The starting design was a 121-residue nanobody, modelled against a bacterial type II toxin-antitoxin system toxin of the RelE/ParE family. It lay along a strand and two helices of the target, using its CDR loops and part of its framework.

Target sequence: MWRVVDHPDAAVEYRRLDAREAVAVDNAIAKLALLGPSLPYPHSSAVRSAEKLRELRPRGGRSITRALYRQFGEVFVVGAYGPEAQHDRKGFAKACRDAELRLNQIEE

Starting nanobody: QVQLVESGGGLVQPGGSLRLSCAASGIIGVILNMGWYRQAPGKQRELVARSLSPSSLEYADSVKGRFTISRDNDKSTVYLQMNSLKPEDTAVYYCNIRNLDYSIGLVTHSWGQGTQVTVSS

Structure prediction before any mutation:
Amino acid sequence: MWRVVDHPDAAVEYRRLDAREAVAVDNAIAKLALLGPSLPYPHSSAVRSAEKLRELRPRGGRSITRALYRQFGEVFVVGAYGPEAQHDRKGFAKACRDAELRLNQIEE
Amino acid sequence: QVQLVESGGGLVQPGGSLRLSCAASGIIGVILNMGWYRQAPGKQRELVARSLSPSSLEYADSVKGRFTISRDNDKSTVYLQMNSLKPEDTAVYYCNIRNLDYSIGLVTHSWGQGTQVTVSS
Repeated sequence: MWRVVDHPDAAVEYRRLDAREAVAVDNAIAKLALLGPSLPYPHSSAVRSAEKLRELRPRGGRSITRALYRQFGEVFVVGAYGPEAQHDRKGFAKACRDAELRLNQIEE
Repeated sequence: QVQLVESGGGLVQPGGSLRLSCAASGIIGVILNMGWYRQAPGKQRELVARSLSPSSLEYADSVKGRFTISRDNDKSTVYLQMNSLKPEDTAVYYCNIRNLDYSIGLVTHSWGQGTQVTVSS
């Protein structure tokens, strides 16, 4: 099992999710904890504009929510929760920026 | 490491009641969220009830009015009172918490191993 944790600011964003989206996120996190770096598309994909950032895709991408995360050794840290790009392009870009800022402060 | 142990599951007739407990140990810091989830064979795990704060509770539509989540922060224990049970409530019930761990400054996610609830005549 891989450890998956949230940055504290991401945990605030998680609490704002409605119940259906929170469940979808929790299930996606469970898959990441089970499969780790081997979690395949459509459940995870690289974020094109950000080095070392991946998007977790609940319900294989059908969810409107994304978790932006990075691997630190044996641990994955979710840096932000935000909307998927096709639903809200600006919101996704902001979530990626927030995740990078938060995750860049964590030492390996 | 936080460990969660569920108990209180079992076999019950329709219309009956059960009370589930989730005892948490090894907590370093503060619990942010607690919740109960369930998974029936061949189905995806679904939310049953969650507590976002002492005054902010959420329930699945299918259990509203029948199930009550509560917690005892002194004992680090979460409860799920299940009344008017139906065959559709048959599932493995899991407890989940998100805990702000002061030693690492990050929020951990913990799941229990689950407790079986079977509603059958």

Residues are numbered sequentially along each chain, without an antibody numbering scheme. Every structure and outcome here was computed, with variants judged on their predicted interfaces and nothing measured in the lab.

In the binder's CDR3, V107 paired backbone to backbone with the target's strand at D6, flanked by L106 and H109, while R98 formed salt bridges with target D6 and D26. From CDR2, R50 and L52 hydrogen bonded to target L17 and R15. Framework Y37 bonded to target D26, and framework L47 rested on target A19 and V23. Each variant was built on the best design so far, called the reference.

The first variant changed E to Y at position 58 in CDR2, and scored below the reference. The glutamate had only grazed target A19, whereas the tyrosine packed against it, and binder L32 gained a backbone hydrogen bond to target R15. These added contacts do not explain the decline.

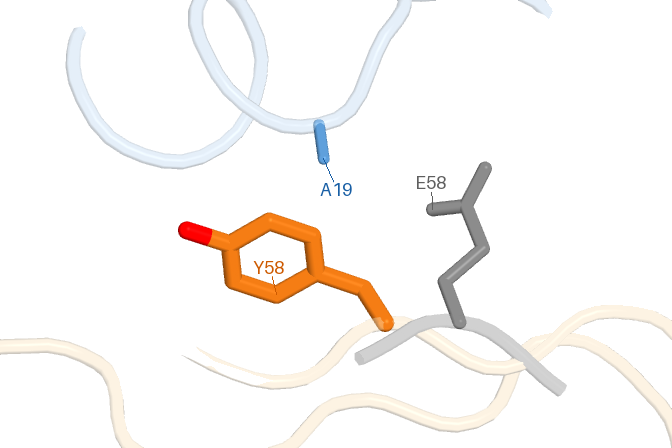
E to Y at position 58 near target A19, with the old side chain gray, the new one orange and target residues blue. These views use one predicted model apiece and draw its polar contacts as dashes; a bond that most other predictions lack is treated as absent in the text.

Pairing L to W at position 52 in CDR2 with L to V at position 106 in CDR3 had a strongly negative predicted effect. L52 had bonded to target R15 through its backbone, and L106 had lain against target V5 and V77. With one side chain enlarged and the other shortened, the nanobody could no longer be placed reliably.

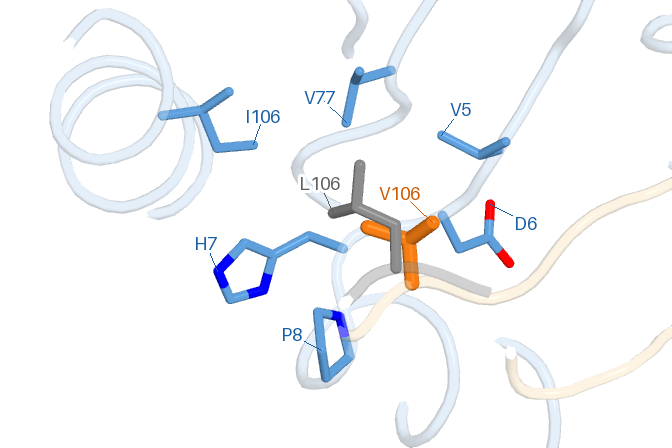
L to V at position 106, with target V5, V77 and I106.

On its own, L to I at position 106 also scored far below the reference. No dependable binding mode remained in place of the leucine's fit against target V5 and V77. Isoleucine is equally large and similarly hydrophobic but branches closer to the backbone, which suggests that shape matters here.

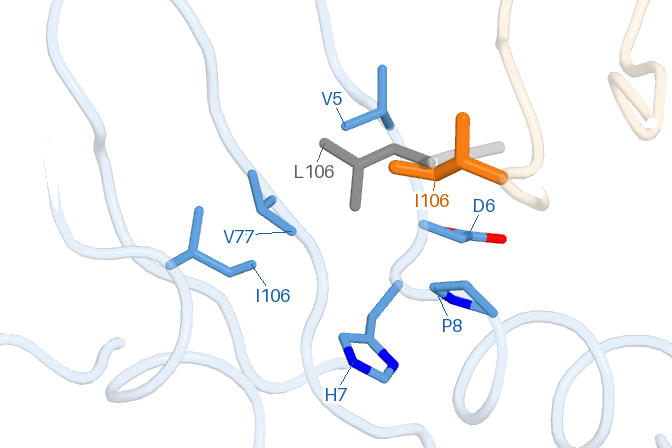
L to I at position 106, with target V5, V77 and I106.

For T to K at position 108 in CDR3, the predicted effect was strongly negative. The threonine had just brushed target V5, yet the lysine left the complex uncertain. Threonine favors extended backbones, so it may have supported the neighboring strand pairing.

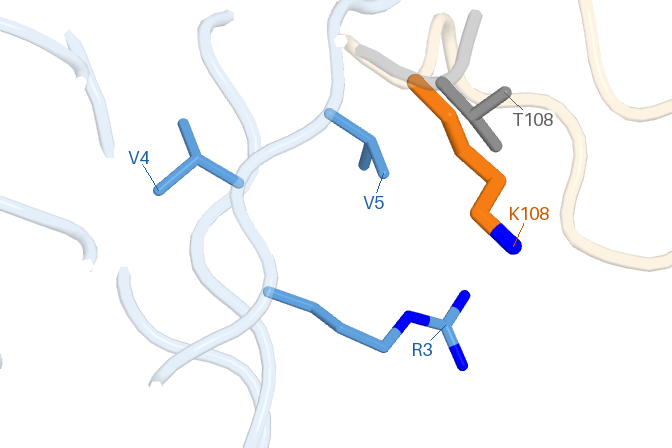
T to K at position 108, laid onto the earlier design's pose beside target R3, V4 and V5.

Changing I to V at position 104, also in CDR3, put the variant far below the reference. The isoleucine had no consistent contact with the target, so the contacts cannot say why trimming one carbon made the placement unreliable.

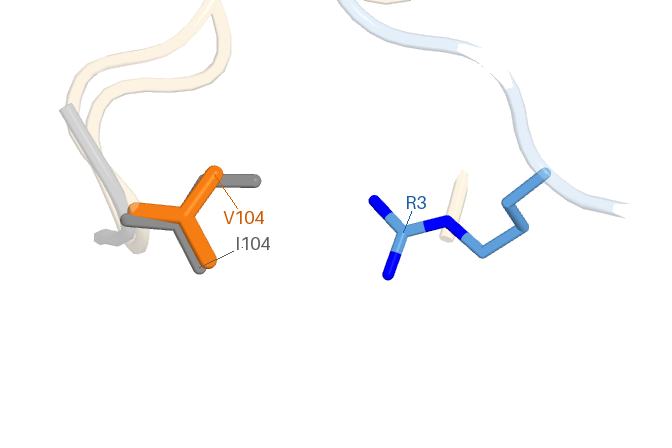
I to V at position 104, near target R3.

Together, I to V at position 31 in CDR1 and S to R at position 56 in CDR2 had a positive predicted effect. Position 31 made no lasting target contact before or after. At 56, the arginine reached the backbone of target R15 and donated a hydrogen bond that serine had not made, despite bringing like charges close. That bond is a plausible contributor, though the changes were not separated. Both were carried forward in the new reference.

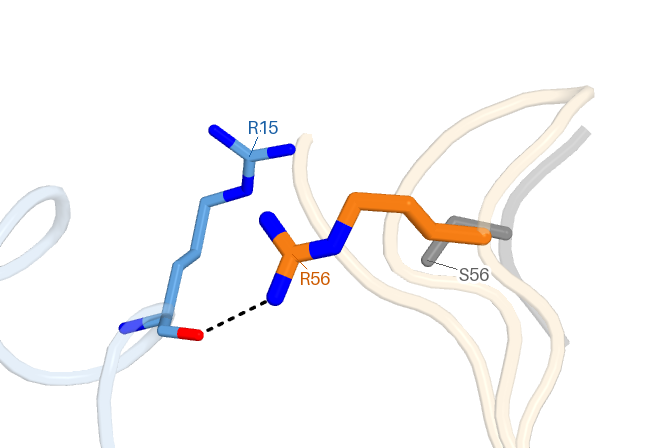
S to R at position 56, with target R15.

The next variant combined R to H at position 56 with V to M at position 107 in CDR3, and scored far below this reference. The changes affected both the new bond to target R15 and the valine that paired with target D6 and packed on D6 and A11. The arrangement became uncertain, and either could have been responsible.

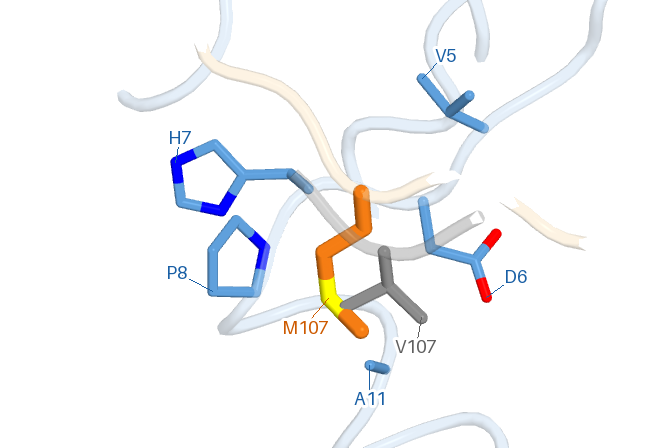
V to M at position 107, with target D6, P8 and A11.

R to I at position 56, taken alone, had a negative predicted effect. Isoleucine cannot donate a side-chain hydrogen bond, and it lost touch with target R15. Packing also disappeared between binder Y37 and target V23, binder L47 and target A19, and binder L106 and target V77. The arginine may therefore have helped seat the whole nanobody.

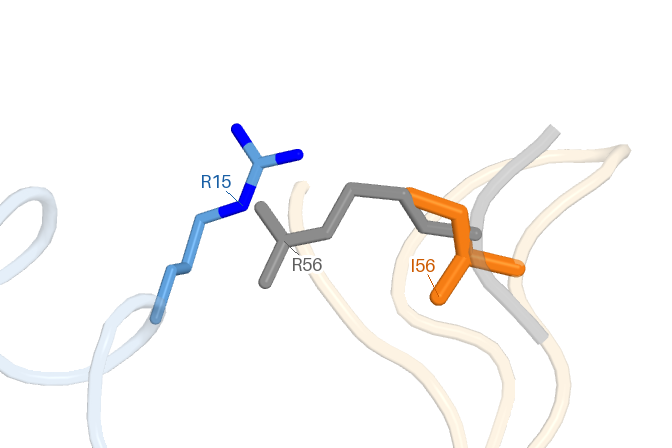
R to I at position 56, with target R15.

With G to Y at position 105 in CDR3, the variant scored about level with the reference and was not kept. Like the glycine, the tyrosine only skimmed target P8, so its ring apparently found little to grip. Elsewhere, binder L32 gained a backbone bond to target R15, while binder Y37 lost its packing on target V23.

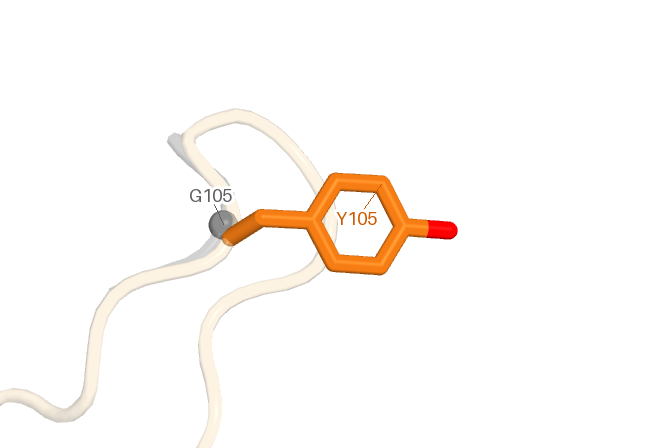
G to Y at position 105, with no target residue close enough to draw.

The predicted effect of N to Y at position 33 in CDR1 plus R to V at position 98 in CDR3 was strongly negative. N33 had rested on target R15. R98, besides its salt bridges, had packed on target Y14 and bonded to target Y81. Valine offers neither that reach nor any polar group, but the unreliable complex could also reflect the bulkier residue at 33.

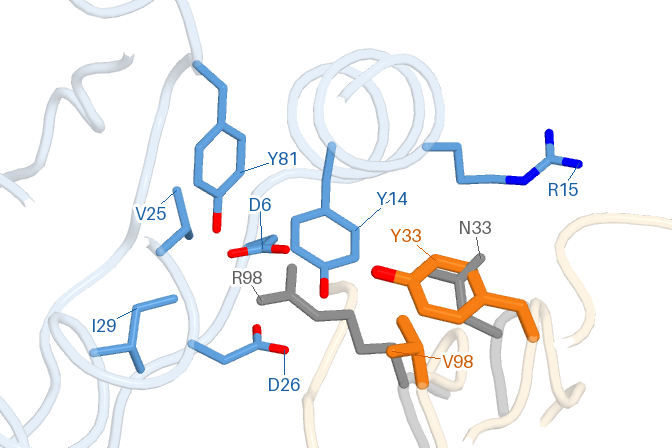
R to V at position 98 and N to Y at position 33, laid onto the earlier design's pose with target D6, Y14, R15 and D26.

Another variant carried N to Q at position 33, R to G at position 50, L to Y at position 52 and H to Y at position 109. It scored far below the reference and had no trustworthy placement. All three CDRs were altered, including the side chain that bonded to the backbone of target L17 and the histidine nestled against target V4, V5, D6 and I29. No single cause can be picked out.

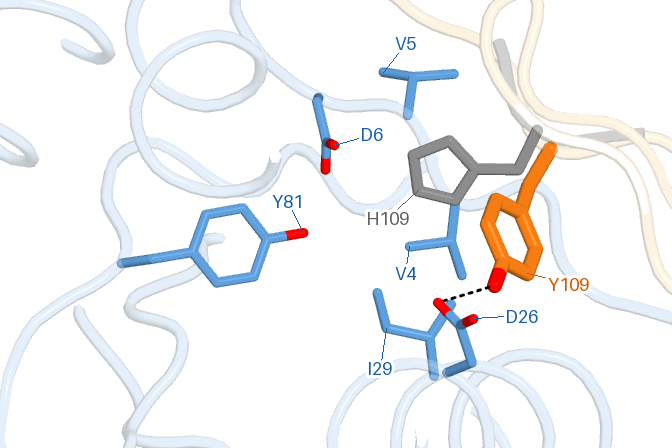
H to Y at position 109, with target V4, V5, D6 and I29.

Combining L to Y at position 32 in CDR1, N to S at position 33, R to N at position 98 and L to Y at position 106 gave a strongly negative predicted effect. The original CDR1 pair had sat by target R15. The changes also removed the charge facing target D6 and D26 and put a rigid ring where leucine had met target V5 and V77. Any of these might have unsettled the complex, which was no longer well defined.

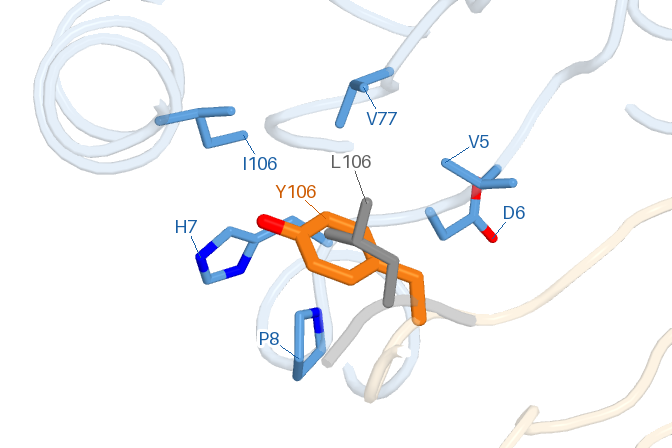
L to Y at position 106, with target V5, V77 and I106.

A variant with R to M at position 50, E to R at position 58, L to F at position 100 in CDR3 and G to E at position 105 scored far below the reference. Only R50 had made a firm contact, its bond to the backbone of target L17, which methionine cannot reproduce. The others had lightly touched target A19 or P8. Without a credible placement, that bond is only one suspect.

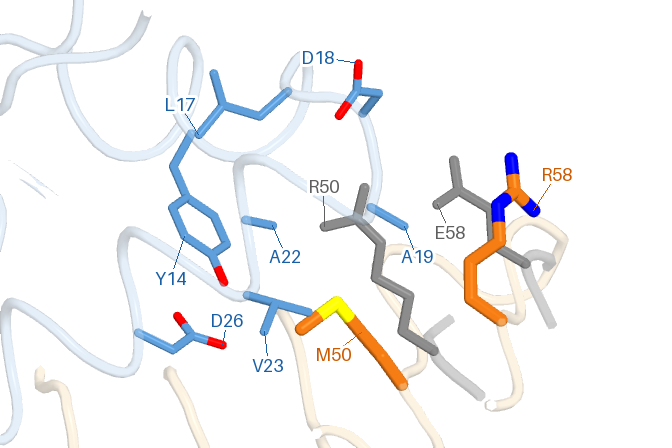
R to M at position 50 and E to R at position 58, with target L17, D18 and A19.

For L to Y at position 52 with L to F at position 106, the predicted effect was strongly negative. Aromatic rings replaced the leucines beside target R15 and target V5 and V77, and no convincing complex emerged. One or both sites may lack room for a ring.

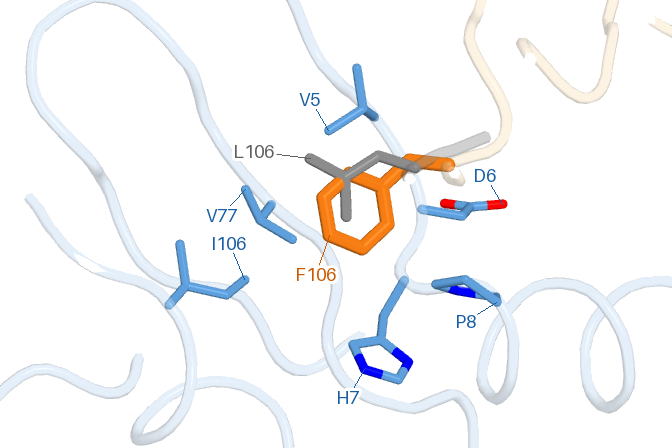
L to F at position 106, with target V5, V77 and I106.

R to H at position 98, by itself, scored above the reference and replaced it. The histidine kept the packing on target Y14 but gave up the salt bridges to target D6 and D26 and the bond to target Y81. Binder H109 also lost packing on target V4, V5 and D6, while binder L32 gained a backbone bond to target R15. The contacts do not readily explain the gain, though a compact ring may be easier to bury here than a long, charged side chain.

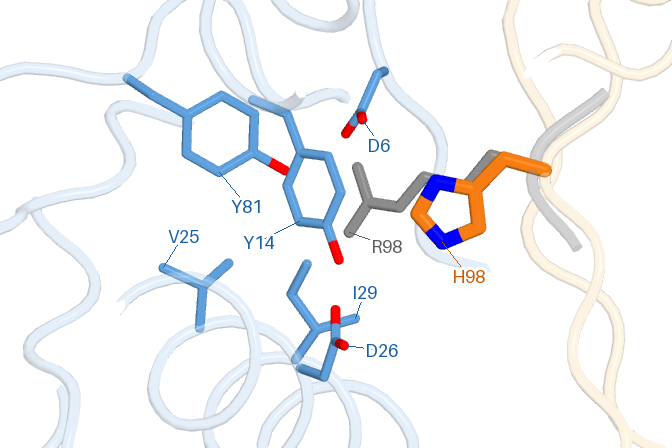
R to H at position 98, with target D6, Y14, D26 and Y81.

R to I at position 50 alongside V to N at position 107 had a strongly negative predicted effect, leaving the placement in doubt. Isoleucine could not supply the bond to target L17. Asparagine could in principle still pair with target D6, but it favors strands less than valine and is a polar partner for target A11. Either change could have been costly.

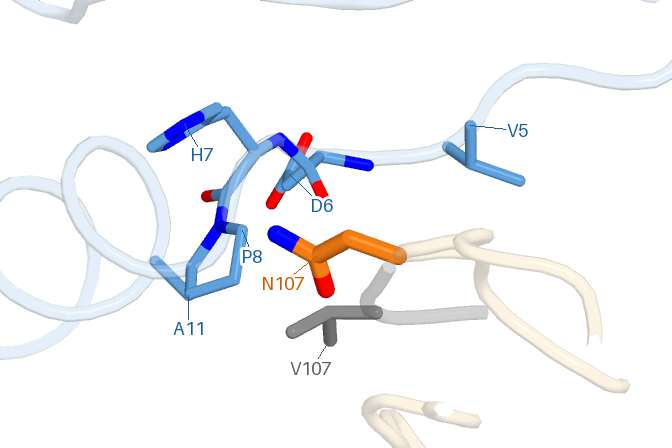
V to N at position 107, laid onto the earlier design's pose with target D6, P8 and A11.

The single change H to T at position 109 scored far below the reference. The histidine had still been hydrogen bonded to target D6, and with threonine the complex could not be placed with confidence. Threonine can form hydrogen bonds too, but it may be too short to make this one.

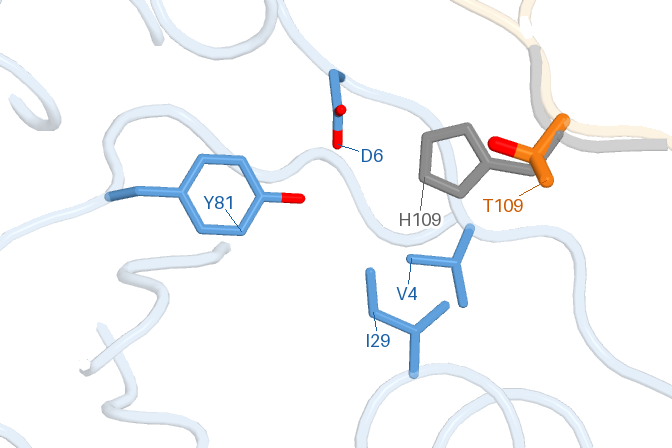
H to T at position 109, laid onto the earlier design's pose with target V4, D6, I29 and Y81.

Y to S at position 102 in CDR3 had an essentially neutral predicted effect, and the reference stayed as it was. Neither residue made regular contact with the target, consistent with a position outside the interface.

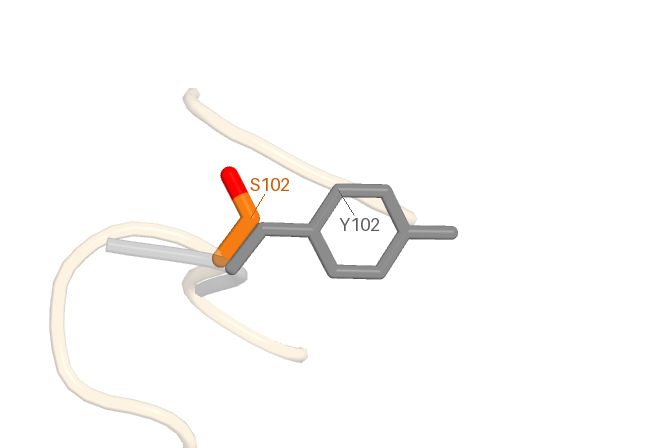
Y to S at position 102, with no target residue close enough to draw.

A variant combining L to Q at position 32, N to L at position 33, L to Y at position 100 and L to M at position 106 scored above the reference, and all four changes were kept. Where L32 had bonded to target R15 through its backbone, Q32 both bonded to it and packed against it. Position 33 traded a hydrogen bond to target R15 for packing on target Y14. Y100 turned a glancing contact with target P8 into packing, as aromatic rings often do with proline. M106 kept target V5 and V77 and also reached target I106, perhaps because it is unbranched and flexible. Elsewhere, binder L52 switched from bonding to packing on target R15, and binder V107 lost its packing on target D6. The credit belongs to the set as a whole.

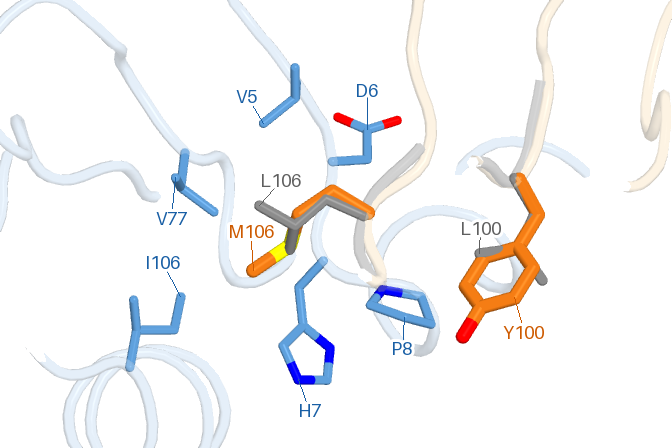
L to M at position 106 and L to Y at position 100, with target V5, P8, V77 and I106.

That variant was the best overall. It scored far above the starting design and had a confidently predicted interface, carrying V31, Q32, L33, R56, H98, Y100 and M106.

Final nanobody: QVQLVESGGGLVQPGGSLRLSCAASGIIGVVQLMGWYRQAPGKQRELVARSLSPSRLEYADSVKGRFTISRDNDKSTVYLQMNSLKPEDTAVYYCNIHNYDYSIGMVTHSWGQGTQVTVSS

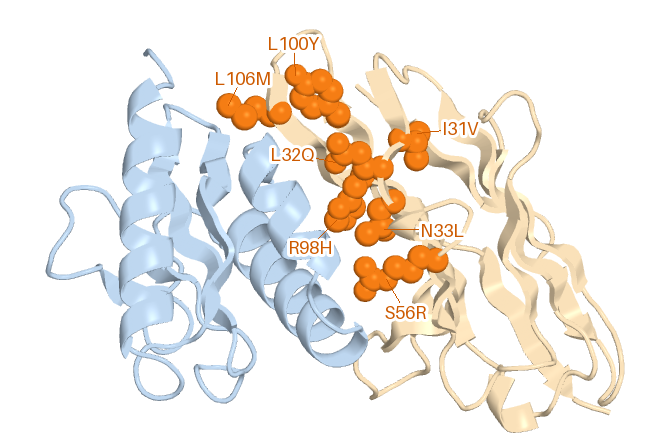
The final complex, with the target pale blue, the binder pale orange and side chains that differ from the start as orange spheres.

Against this target, the predictions favor a CDR3 that pairs with the strand at target D6, with valine at binder position 107 and histidine at 109. Beside it, the hydrophobic patch of target V5, V77 and I106 accepted leucine or methionine at binder position 106. Isoleucine there was strongly disfavored, and valine and aromatic rings appeared only in poorly scoring combinations.

Along the helix, the predictions favor packing on target Y14, with histidine preferred to arginine at binder position 98 even at the cost of salt bridges. The best design also placed binder L33 on target Y14, Y100 on target P8 and Q32 on target R15, though these were tested only together. Long hydrogen bond donors, the arginines at binder positions 50 and 56, suited the backbone of target L17 and R15, while framework Y37 and W111 met target D26.

The changes to avoid, by these predictions, include isoleucine at binder position 56, threonine at 109 and, more tentatively, aromatic rings at 52. Tyrosines at the fringe, at binder positions 58 and 105, brought no benefit. The predictions also favor keeping binder I104 and T108, which made little or no contact with the target yet proved highly sensitive to the replacements tried.